# Designing an antibody against a TIGR02450 family Trp-rich protein

The target, a TIGR02450 family Trp-rich protein from Bradymonadaceae: MSIQAPHNPKKLMGTQWTAVNVENRRRHWEVIELHLTTDEVLLRAVIDGHTLRVEWRALRNREDWEPGWKK

The starting antibody Fv, numbered sequentially along each chain: VH: EVQLVESGGGLVQPGGSLRLSCAASGFNFSRYLMHWVRQAPGKGLEWVASIIAIVDEIYYADSVKGRFTISADTSKNTAYLQMNSLRAEDTAVYYCARSPDPRGGSGRLAMDYWGQGTLVTVSS VL: DIQMTQSPSSLSASVGDRVTITCRASQDIGNYLAWYQQKPGKAPKLLIYSATSLQSGVPSRFSGSRSGTDFTLTISSLQPEDFATYYCQQSSDPSDQFTFGQGTKVEIK

The predicted pose of the binder on its target:
Amino acid sequence: MSIQAPHNPKKLMGTQWTAVNVENRRRHWEVIELHLTTDEVLLRAVIDGHTLRVEWRALRNREDWEPGWKK
Amino acid sequence: EVQLVESGGGLVQPGGSLRLSCAASGFNFSRYLMHWVRQAPGKGLEWVASIIAIVDEIYYADSVKGRFTISADTSKNTAYLQMNSLRAEDTAVYYCARSPDPRGGSGRLAMDYWGQGTLVTVSS
Amino acid sequence: DIQMTQSPSSLSASVGDRVTITCRASQDIGNYLAWYQQKPGKAPKLLIYSATSLQSGVPSRFSGSRSGTDFTLTISSLQPEDFATYYCQQSSDPSDQFTFGQGTKVEIK
Repeated sequence: MSIQAPHNPKKLMGTQWTAVNVENRRRHWEVIELHLTTDEVLLRAVIDGHTLRVEWRALRNREDWEPGWKK
Repeated sequence: EVQLVESGGGLVQPGGSLRLSCAASGFNFSRYLMHWVRQAPGKGLEWVASIIAIVDEIYYADSVKGRFTISADTSKNTAYLQMNSLRAEDTAVYYCARSPDPRGGSGRLAMDYWGQGTLVTVSS
Repeated sequence: DIQMTQSPSSLSASVGDRVTITCRASQDIGNYLAWYQQKPGKAPKLLIYSATSLQSGVPSRFSGSRSGTDFTLTISSLQPEDFATYYCQQSSDPSDQFTFGQGTKVEIK
């Protein structure tokens, strides 16, 4: 069953993501802030709380991100 | 009050198996990085394995990969270490520890709470 | 793998002395370094996290510092209760390992 990323960036708050290419043990992430004046979101890694600011449409790129917390 | 209580240690022959438990109380451990750290008699600390239960992220030291399995039961707020193919060099006190809540935004991976330890002796 | 080289392996000091323990990482680990105190028969106790930050409830005579890959734990005025073994610990990626230093035993004269 496939899961689609939201098309409305206002619905991204609290969403869960898995990095396809894991770096620094940061596999699982969640959106903790919306910065829509710059078209960005703030992701927080589950393992260590490290934050990453990304343009929100980048979350739809399945080469980089998978929706949900996957194994 | 945060507490971690290890149990399940004992005497076992080489090649044997043993399961350790770490019961957590005073916090819901599912989002915390939980660790097993061991200390052979008269020796230093050695990290063994870690888990974040909510996402089932698991890490092992090279010395135990393929022999030990870390797991968690979030309904019991308890982590486990299944130890198989035990060797004499696995003899140690095994500590359970946790890192601070990562949602505090600090990026801290230090181990802020530790249990009392449980002794595992692997001997003929 | 990242190696943590801790020195000295042991030392003796008097109450009131300034004590310095060092830990060197084999590669850059940023600020991902902690210091622990362990007394005989007890679990380790966290003193310093993120290289320089004092854990809540730890006396202010303990401090940590960093210069590149060299890390230092300092006890400004040694107290009788500071008799213990001290460990550094790193958790920096890409090691995949939460490596500890070998420990420094501090003996009170």

Every structure and binding outcome here is a computed prediction, and nothing was measured.

## Trial 1

Problem: With the starting design as parent, what does heavy R31L/I52R plus light D96L do?

Solution: Predicted affinity falls sharply, and the variant cannot be placed reliably on the target. In the parent, heavy R31 forms a salt bridge with target E30, heavy I52 rests against target V46 and I47, and the light D96 backbone hydrogen-bonds to target R25. Losing the bridge or pushing a charge into a hydrophobic patch could each be costly.

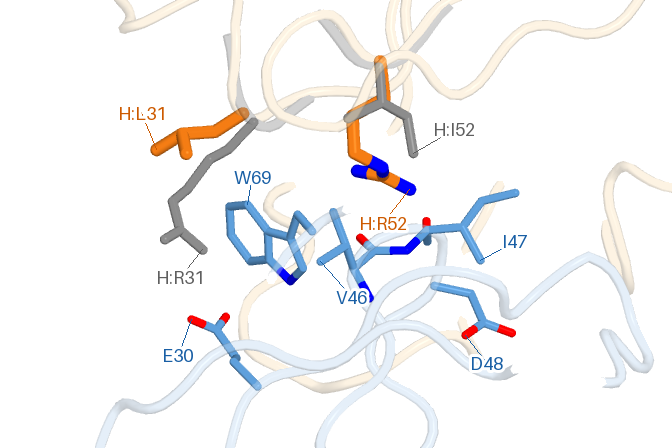
Heavy R31L/I52R overlaid on the parent's pose near target E30, V46 and I47, with old side chains gray, new ones orange and target residues blue. These views use one predicted model apiece and draw its polar contacts as dashes; the text goes by what most predictions agree on, which may be fewer bonds.

## Trial 2

Problem: Does light D93E, a longer acid in CDR-L3, matter?

Solution: Predicted affinity holds about level, so the parent stays. Light D93 lies against target N24. Glutamate also reaches target E23 and hydrogen-bonds to the N24 backbone, but these extra contacts bring no clear benefit.

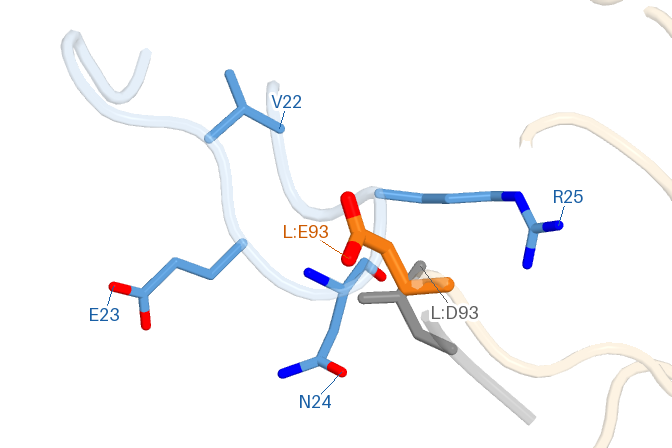
Light D93E beside target E23, N24 and R25.

## Trial 3

Problem: How does heavy I52P/E57D with light F98Y fare?

Solution: It comes out far behind in the prediction, with no dependable binding arrangement. The parent's heavy E57 hydrogen-bonds to target H28, and light F98 leans on target R25. A shorter acid may miss the histidine, while proline may distort CDR-H2 beside target V46 and I47. The effects cannot be separated.

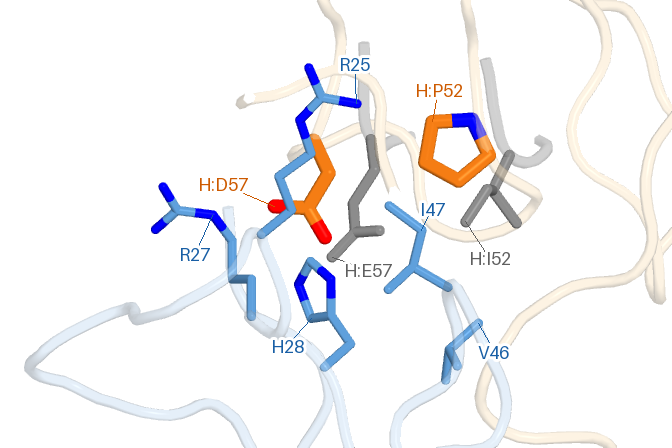
Heavy I52P/E57D overlaid on the parent's pose near target H28, V46 and I47.

## Trial 4

Problem: What happens with heavy I52N alone, in CDR-H2?

Solution: Predicted affinity drops steeply, and the model finds no convincing complex. Asparagine is close to isoleucine in size but polar. Target V46 and I47 offer its amide no side-chain hydrogen bonds, which suggests that this position needs a hydrophobic residue.

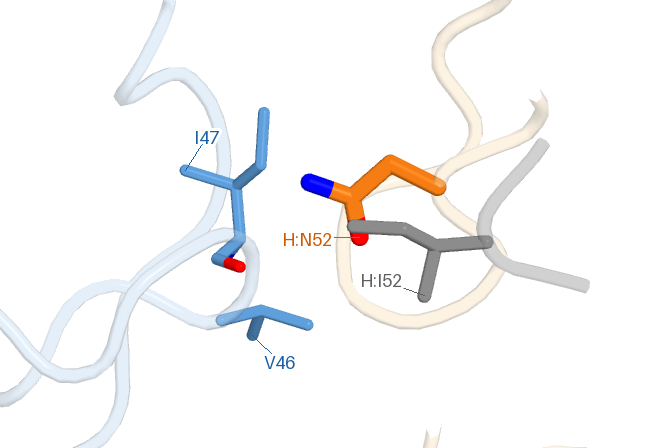
Heavy I52N overlaid on the parent's pose near target V46 and I47.

## Trial 5

Problem: What follows from heavy I52V/G107T, spanning CDR-H2 and CDR-H3?

Solution: Predicted affinity rises, and this variant becomes the parent. Heavy V52 gives up target V46 but keeps a hydrophobic contact with I47. Heavy T107 retains glycine's backbone-to-backbone hydrogen bond with target D48, and light D93 gains a bond to the target R25 backbone. Threonine may stiffen the loop, though neither mutation can be credited alone.

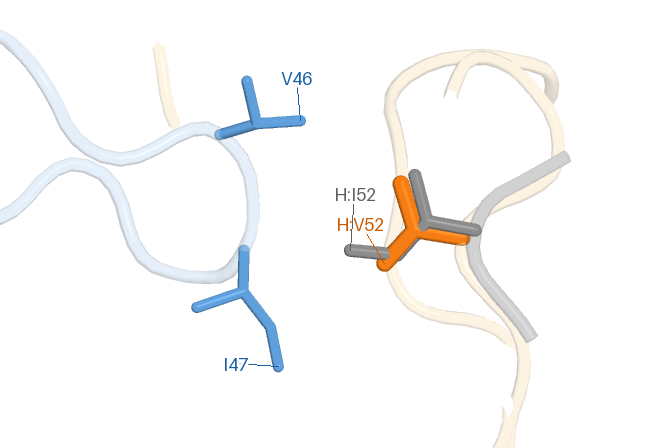
Heavy I52V beside target V46 and I47.

## Trial 6

Problem: How does an acid in CDR-H3, heavy S106D, change things?

Solution: The variant comes out ahead in the prediction and is carried forward. Serine only grazes target D48 and G49, whereas aspartate lies against target H50 and hydrogen-bonds to it. That contact apparently outweighs the nearby like charge of D48. Light D93 also shifts, leaving target N24 and bonding to R25 through its own backbone.

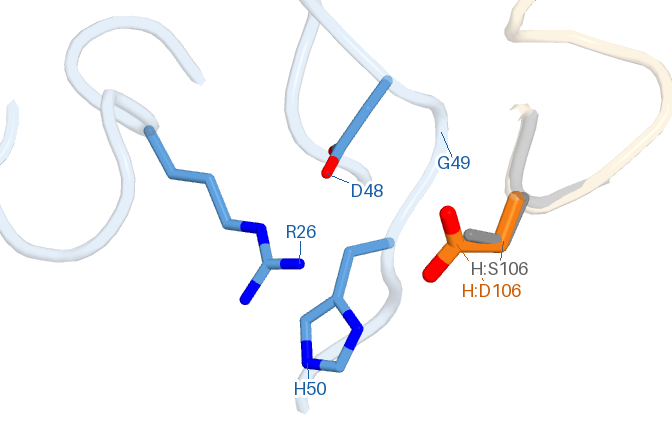
Heavy S106D among target D48, G49 and H50.

## Trial 7

Problem: What does heavy R31K/L33F/T107D do?

Solution: Predicted affinity falls a long way, leaving the binding geometry unresolved. Lysine keeps the charge with which heavy R31 pairs with target E30, but changes its shape. Phenylalanine may crowd target I47, which heavy L33 touches, and heavy D107 would put another acid near target D48. Any of these could be responsible.

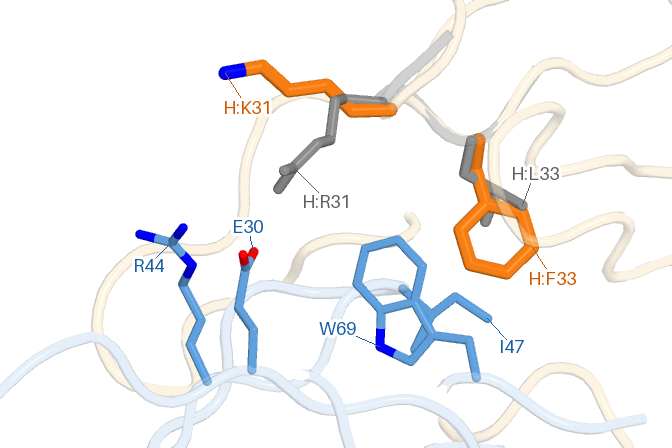
Heavy R31K/L33F overlaid on the parent's pose near target E30, R44 and I47.

## Trial 8

Problem: How does replacing two arginines, heavy R31L/R103E, turn out?

Solution: This pair lands far behind in the prediction. Heavy L31 loses the salt bridge to target E30 and finds no lasting partner. Heavy E103 stays against target R44, now with a salt bridge, and heavy D106 gains one with target R26. Attractive new charge pairs evidently need not make up for what the old side chains supplied.

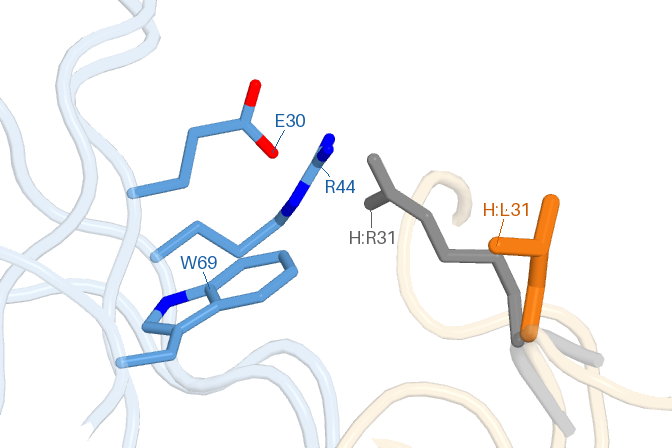
Heavy R31L near target E30, R44 and W69.

## Trial 9

Problem: What is the effect of light S92Q in CDR-L3?

Solution: Predicted affinity is essentially unchanged, and the parent is kept. Serine has no consistent contact here, and glutamine merely brushes target N24. The backbone bond from light D93 to target R25 disappears without evident cost.

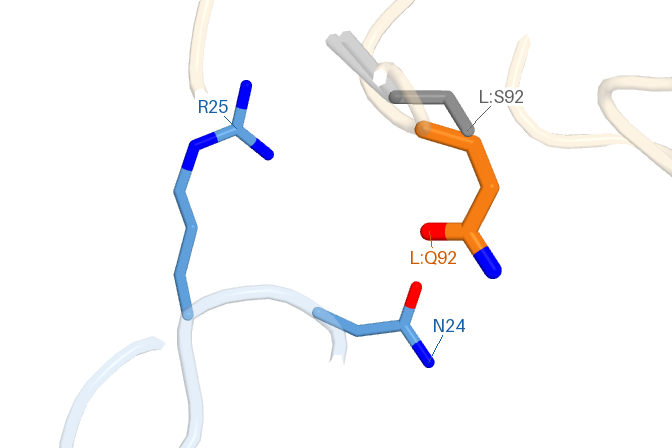
Light S92Q beside target N24 and R25.

## Trial 10

Problem: Where does heavy Y59R/P102F with light D93K end up?

Solution: It ends far behind in the prediction, and its placement is uncertain. In the parent, heavy Y59 lies against target R25 and I47, heavy P102 against target D48, and the light D93 backbone bonds to R25. New positive charges could repel that arginine, and replacing proline could reshape CDR-H3.

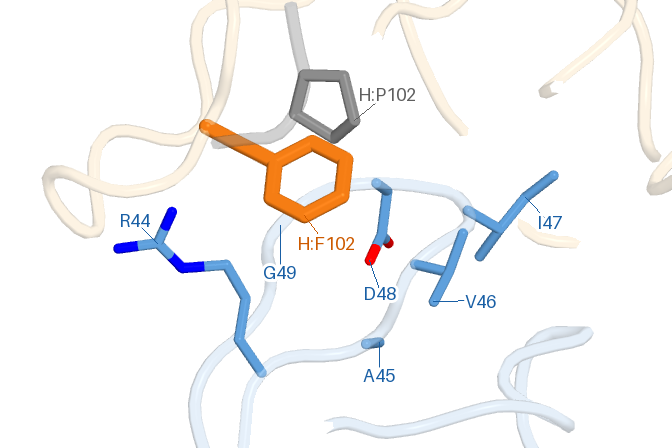
Heavy P102F near target V46, I47, D48 and G49.

## Trial 11

Problem: What comes of heavy I54V/D106S, which restores the original serine?

Solution: Predicted affinity falls. Heavy I54 sits against target W69, but the shorter valine only skims W69 and V46. Heavy S106 gives up the hydrogen bond to target H50, while light S92 replaces light D93 in bonding to target R25. Trial 6 suggests that the serine contributes to the decline, so the cost of valine remains unclear.

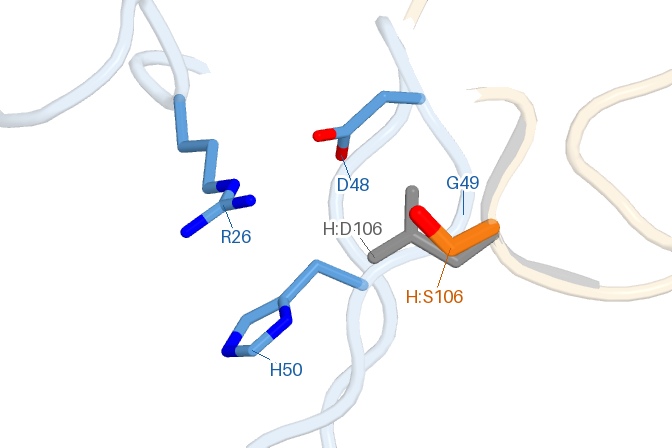
Heavy D106S among target D48, G49 and H50.

## Trial 12

Problem: How does heavy D56K/D106Q with light D93G compare?

Solution: It comes out ahead in the prediction and becomes the parent. Heavy Q106 keeps the hydrogen bond to target H50, nestles against G49 and removes the like charge beside D48, a plausible benefit. Heavy K56 loses aspartate's salt bridge to target K71 and makes no persistent contact.

Light G93 hardly meets the target. The backbones of light S92 and S95 now bond to target R25, while light D96 loses its salt bridge and light Q97 its backbone bond to that residue. Heavy L109 also leaves target I47. The gain belongs to the mutations as a set.

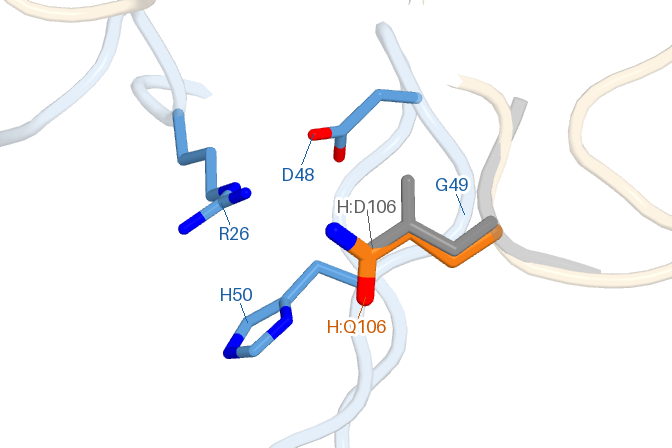
Heavy D106Q among target D48, G49 and H50.

## Trial 13

Problem: What does heavy R31Y/Q106S plus light S92Q bring?

Solution: Predicted affinity falls heavily. Heavy Y31 loses the salt bridge to target E30, and heavy S106 no longer hydrogen-bonds to target H50. Light Q92 trades a backbone bond to target R25 for hydrogen bonds to D48 and the N24 backbone. Since light S92Q was neutral in an earlier parent, the heavy mutations are the likelier causes.

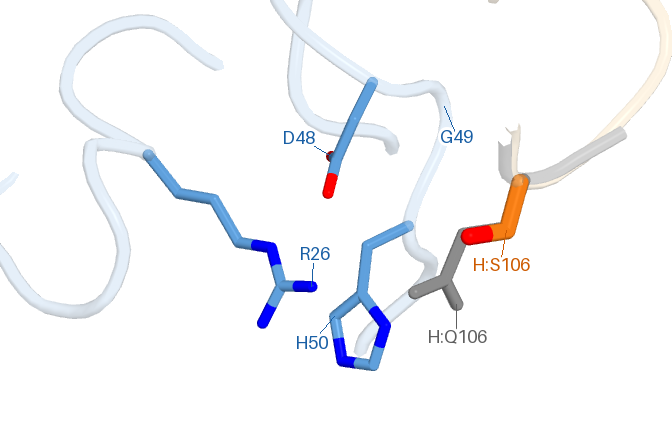
Heavy Q106S among target D48, G49 and H50.

## Trial 14

Problem: How does heavy P102R/L109T, both in CDR-H3, perform?

Solution: The prediction puts it far behind and yields no trustworthy complex. Both original residues press against target D48. Arginine might seem a natural partner for that acid, but proline's rigidity and leucine's bulk may be what shape the loop around it.

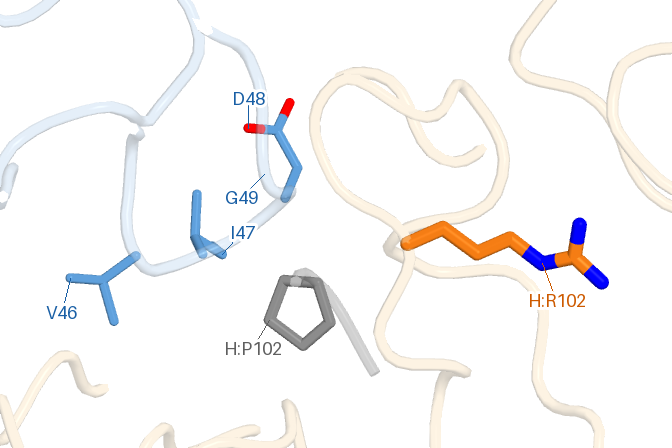
Heavy P102R overlaid on the parent's pose near target I47, D48 and G49.

## Trial 15

Problem: What results from heavy Y59S/R103I/G105A?

Solution: A large fall in predicted affinity follows. Heavy S59 loses the tyrosine ring's contacts with target R25 and I47. Heavy I103 still meets target R44, and heavy A105, like glycine, only grazes target D48. Heavy T107 loses its backbone bond to D48 and heavy E57 its bond to the target H28 backbone, suggesting a wider loosening.

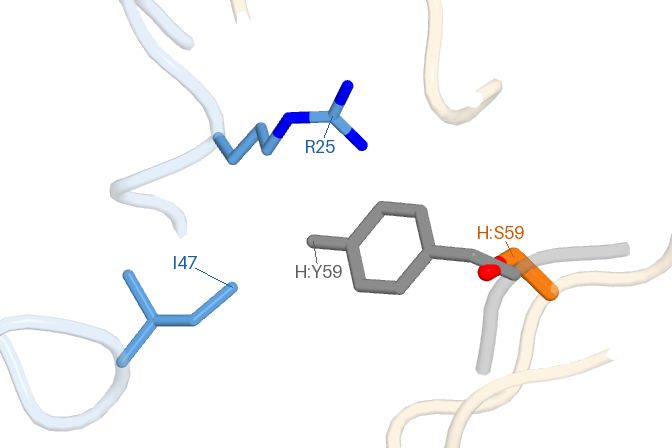
Heavy Y59S near target R25 and I47.

## Trial 16

Problem: What does heavy L33Y/E57L do across CDR-H1 and CDR-H2?

Solution: The variant trails far behind in the prediction, without a credible docking position. Leucine cannot reproduce the hydrogen bonds from heavy E57 to the side chain and backbone of target H28. Tyrosine may also be too large where heavy L33 meets target I47.

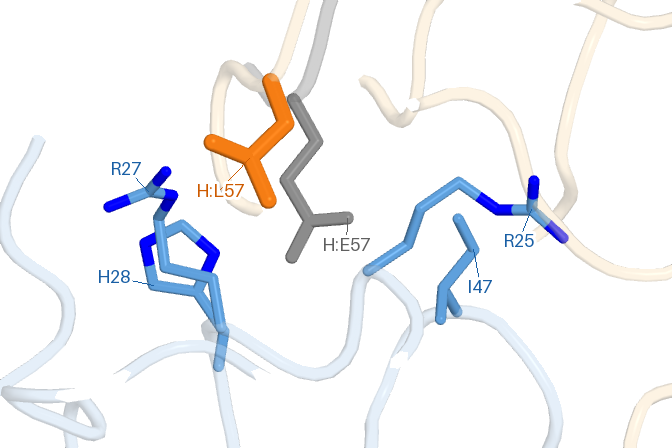
Heavy E57L overlaid on the parent's pose near target R25, R27 and H28.

## Trial 17

Problem: What happens with heavy R103V alone, in CDR-H3?

Solution: Predicted affinity drops sharply. Heavy R103 lies along target R44 despite their like charges, whereas valine scarcely reaches it. Heavy Q106 also loses its H50 bond and G49 contact on the target, and heavy E57 its bond to the target H28 backbone. Arginine may help seat the loop. Touching R44 seems insufficient, since glutamate and isoleucine did so in combinations that also fell behind.

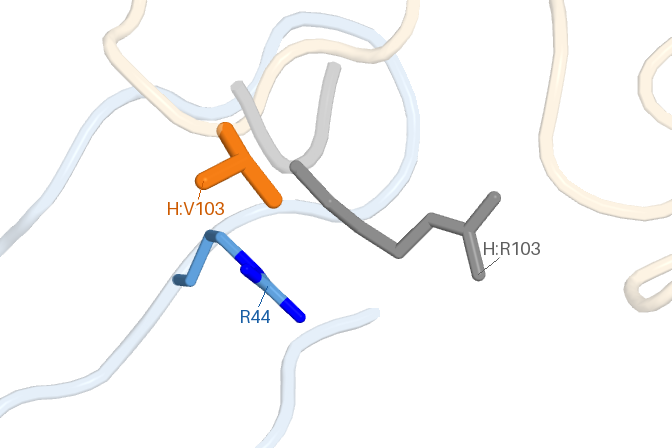
Heavy R103V beside target R44.

## Trial 18

Problem: Does heavy L33I, swapping isomers in CDR-H1, make a difference?

Solution: It comes out far behind in the prediction. Isoleucine still contacts target I47, and light Y32 gains a hydrogen bond to target D48. However, heavy E57 loses its bond to the target H28 backbone, and heavy Q106 leaves target G49. Different branching may shift the fit, though these contacts do not fully explain so large a fall.

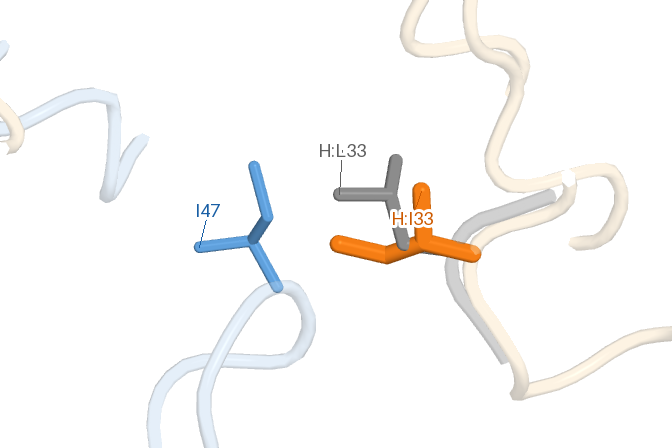
Heavy L33I beside target I47.

## What the target wants

The best design comes from trial 12 and carries heavy I52V/D56K/S106Q/G107T with light D93G. It is far ahead of the start in predicted affinity, with a confidently modelled interface.

Its sequence: VH: EVQLVESGGGLVQPGGSLRLSCAASGFNFSRYLMHWVRQAPGKGLEWVASIVAIVKEIYYADSVKGRFTISADTSKNTAYLQMNSLRAEDTAVYYCARSPDPRGGQTRLAMDYWGQGTLVTVSS VL: DIQMTQSPSSLSASVGDRVTITCRASQDIGNYLAWYQQKPGKAPKLLIYSATSLQSGVPSRFSGSRSGTDFTLTISSLQPEDFATYYCQQSSGPSDQFTFGQGTKVEIK

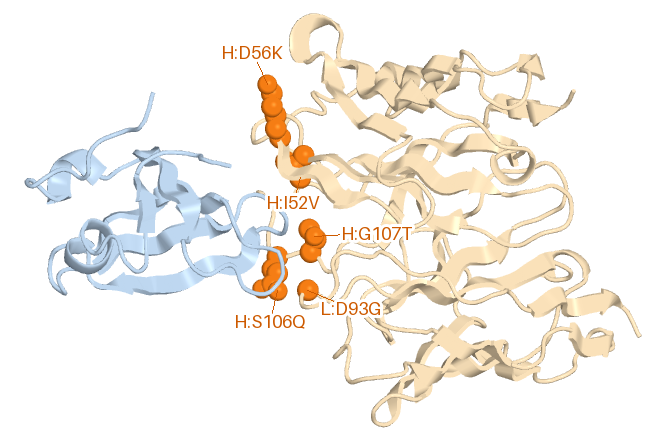
The final complex, with the target pale blue, the binder pale orange and side chains that differ from the start as orange spheres.

The predictions favor a closely fitted hydrophobic surface over target V46, I47 and W69, supplied by heavy L33, V52, I54, V55 and Y59. Around it, they favor heavy R31 paired with target E30 and heavy E57 bonded to target H28, although those positions changed only in combinations.

In CDR-H3, they favor heavy R103 against target R44, with heavy P102, L109 and the T107 backbone around target D48. Heavy 106 does best with a polar side chain that reaches target H50, glutamine in the best design. The light chain holds target R25 through F98 and CDR-L3 backbone bonds, and target R26 through Y32, while light 92 and 93 tolerate some variation.

The clearest things to avoid are asparagine at heavy 52, isoleucine at heavy 33 and valine at heavy 103, each of which sharply lowers predicted affinity on its own.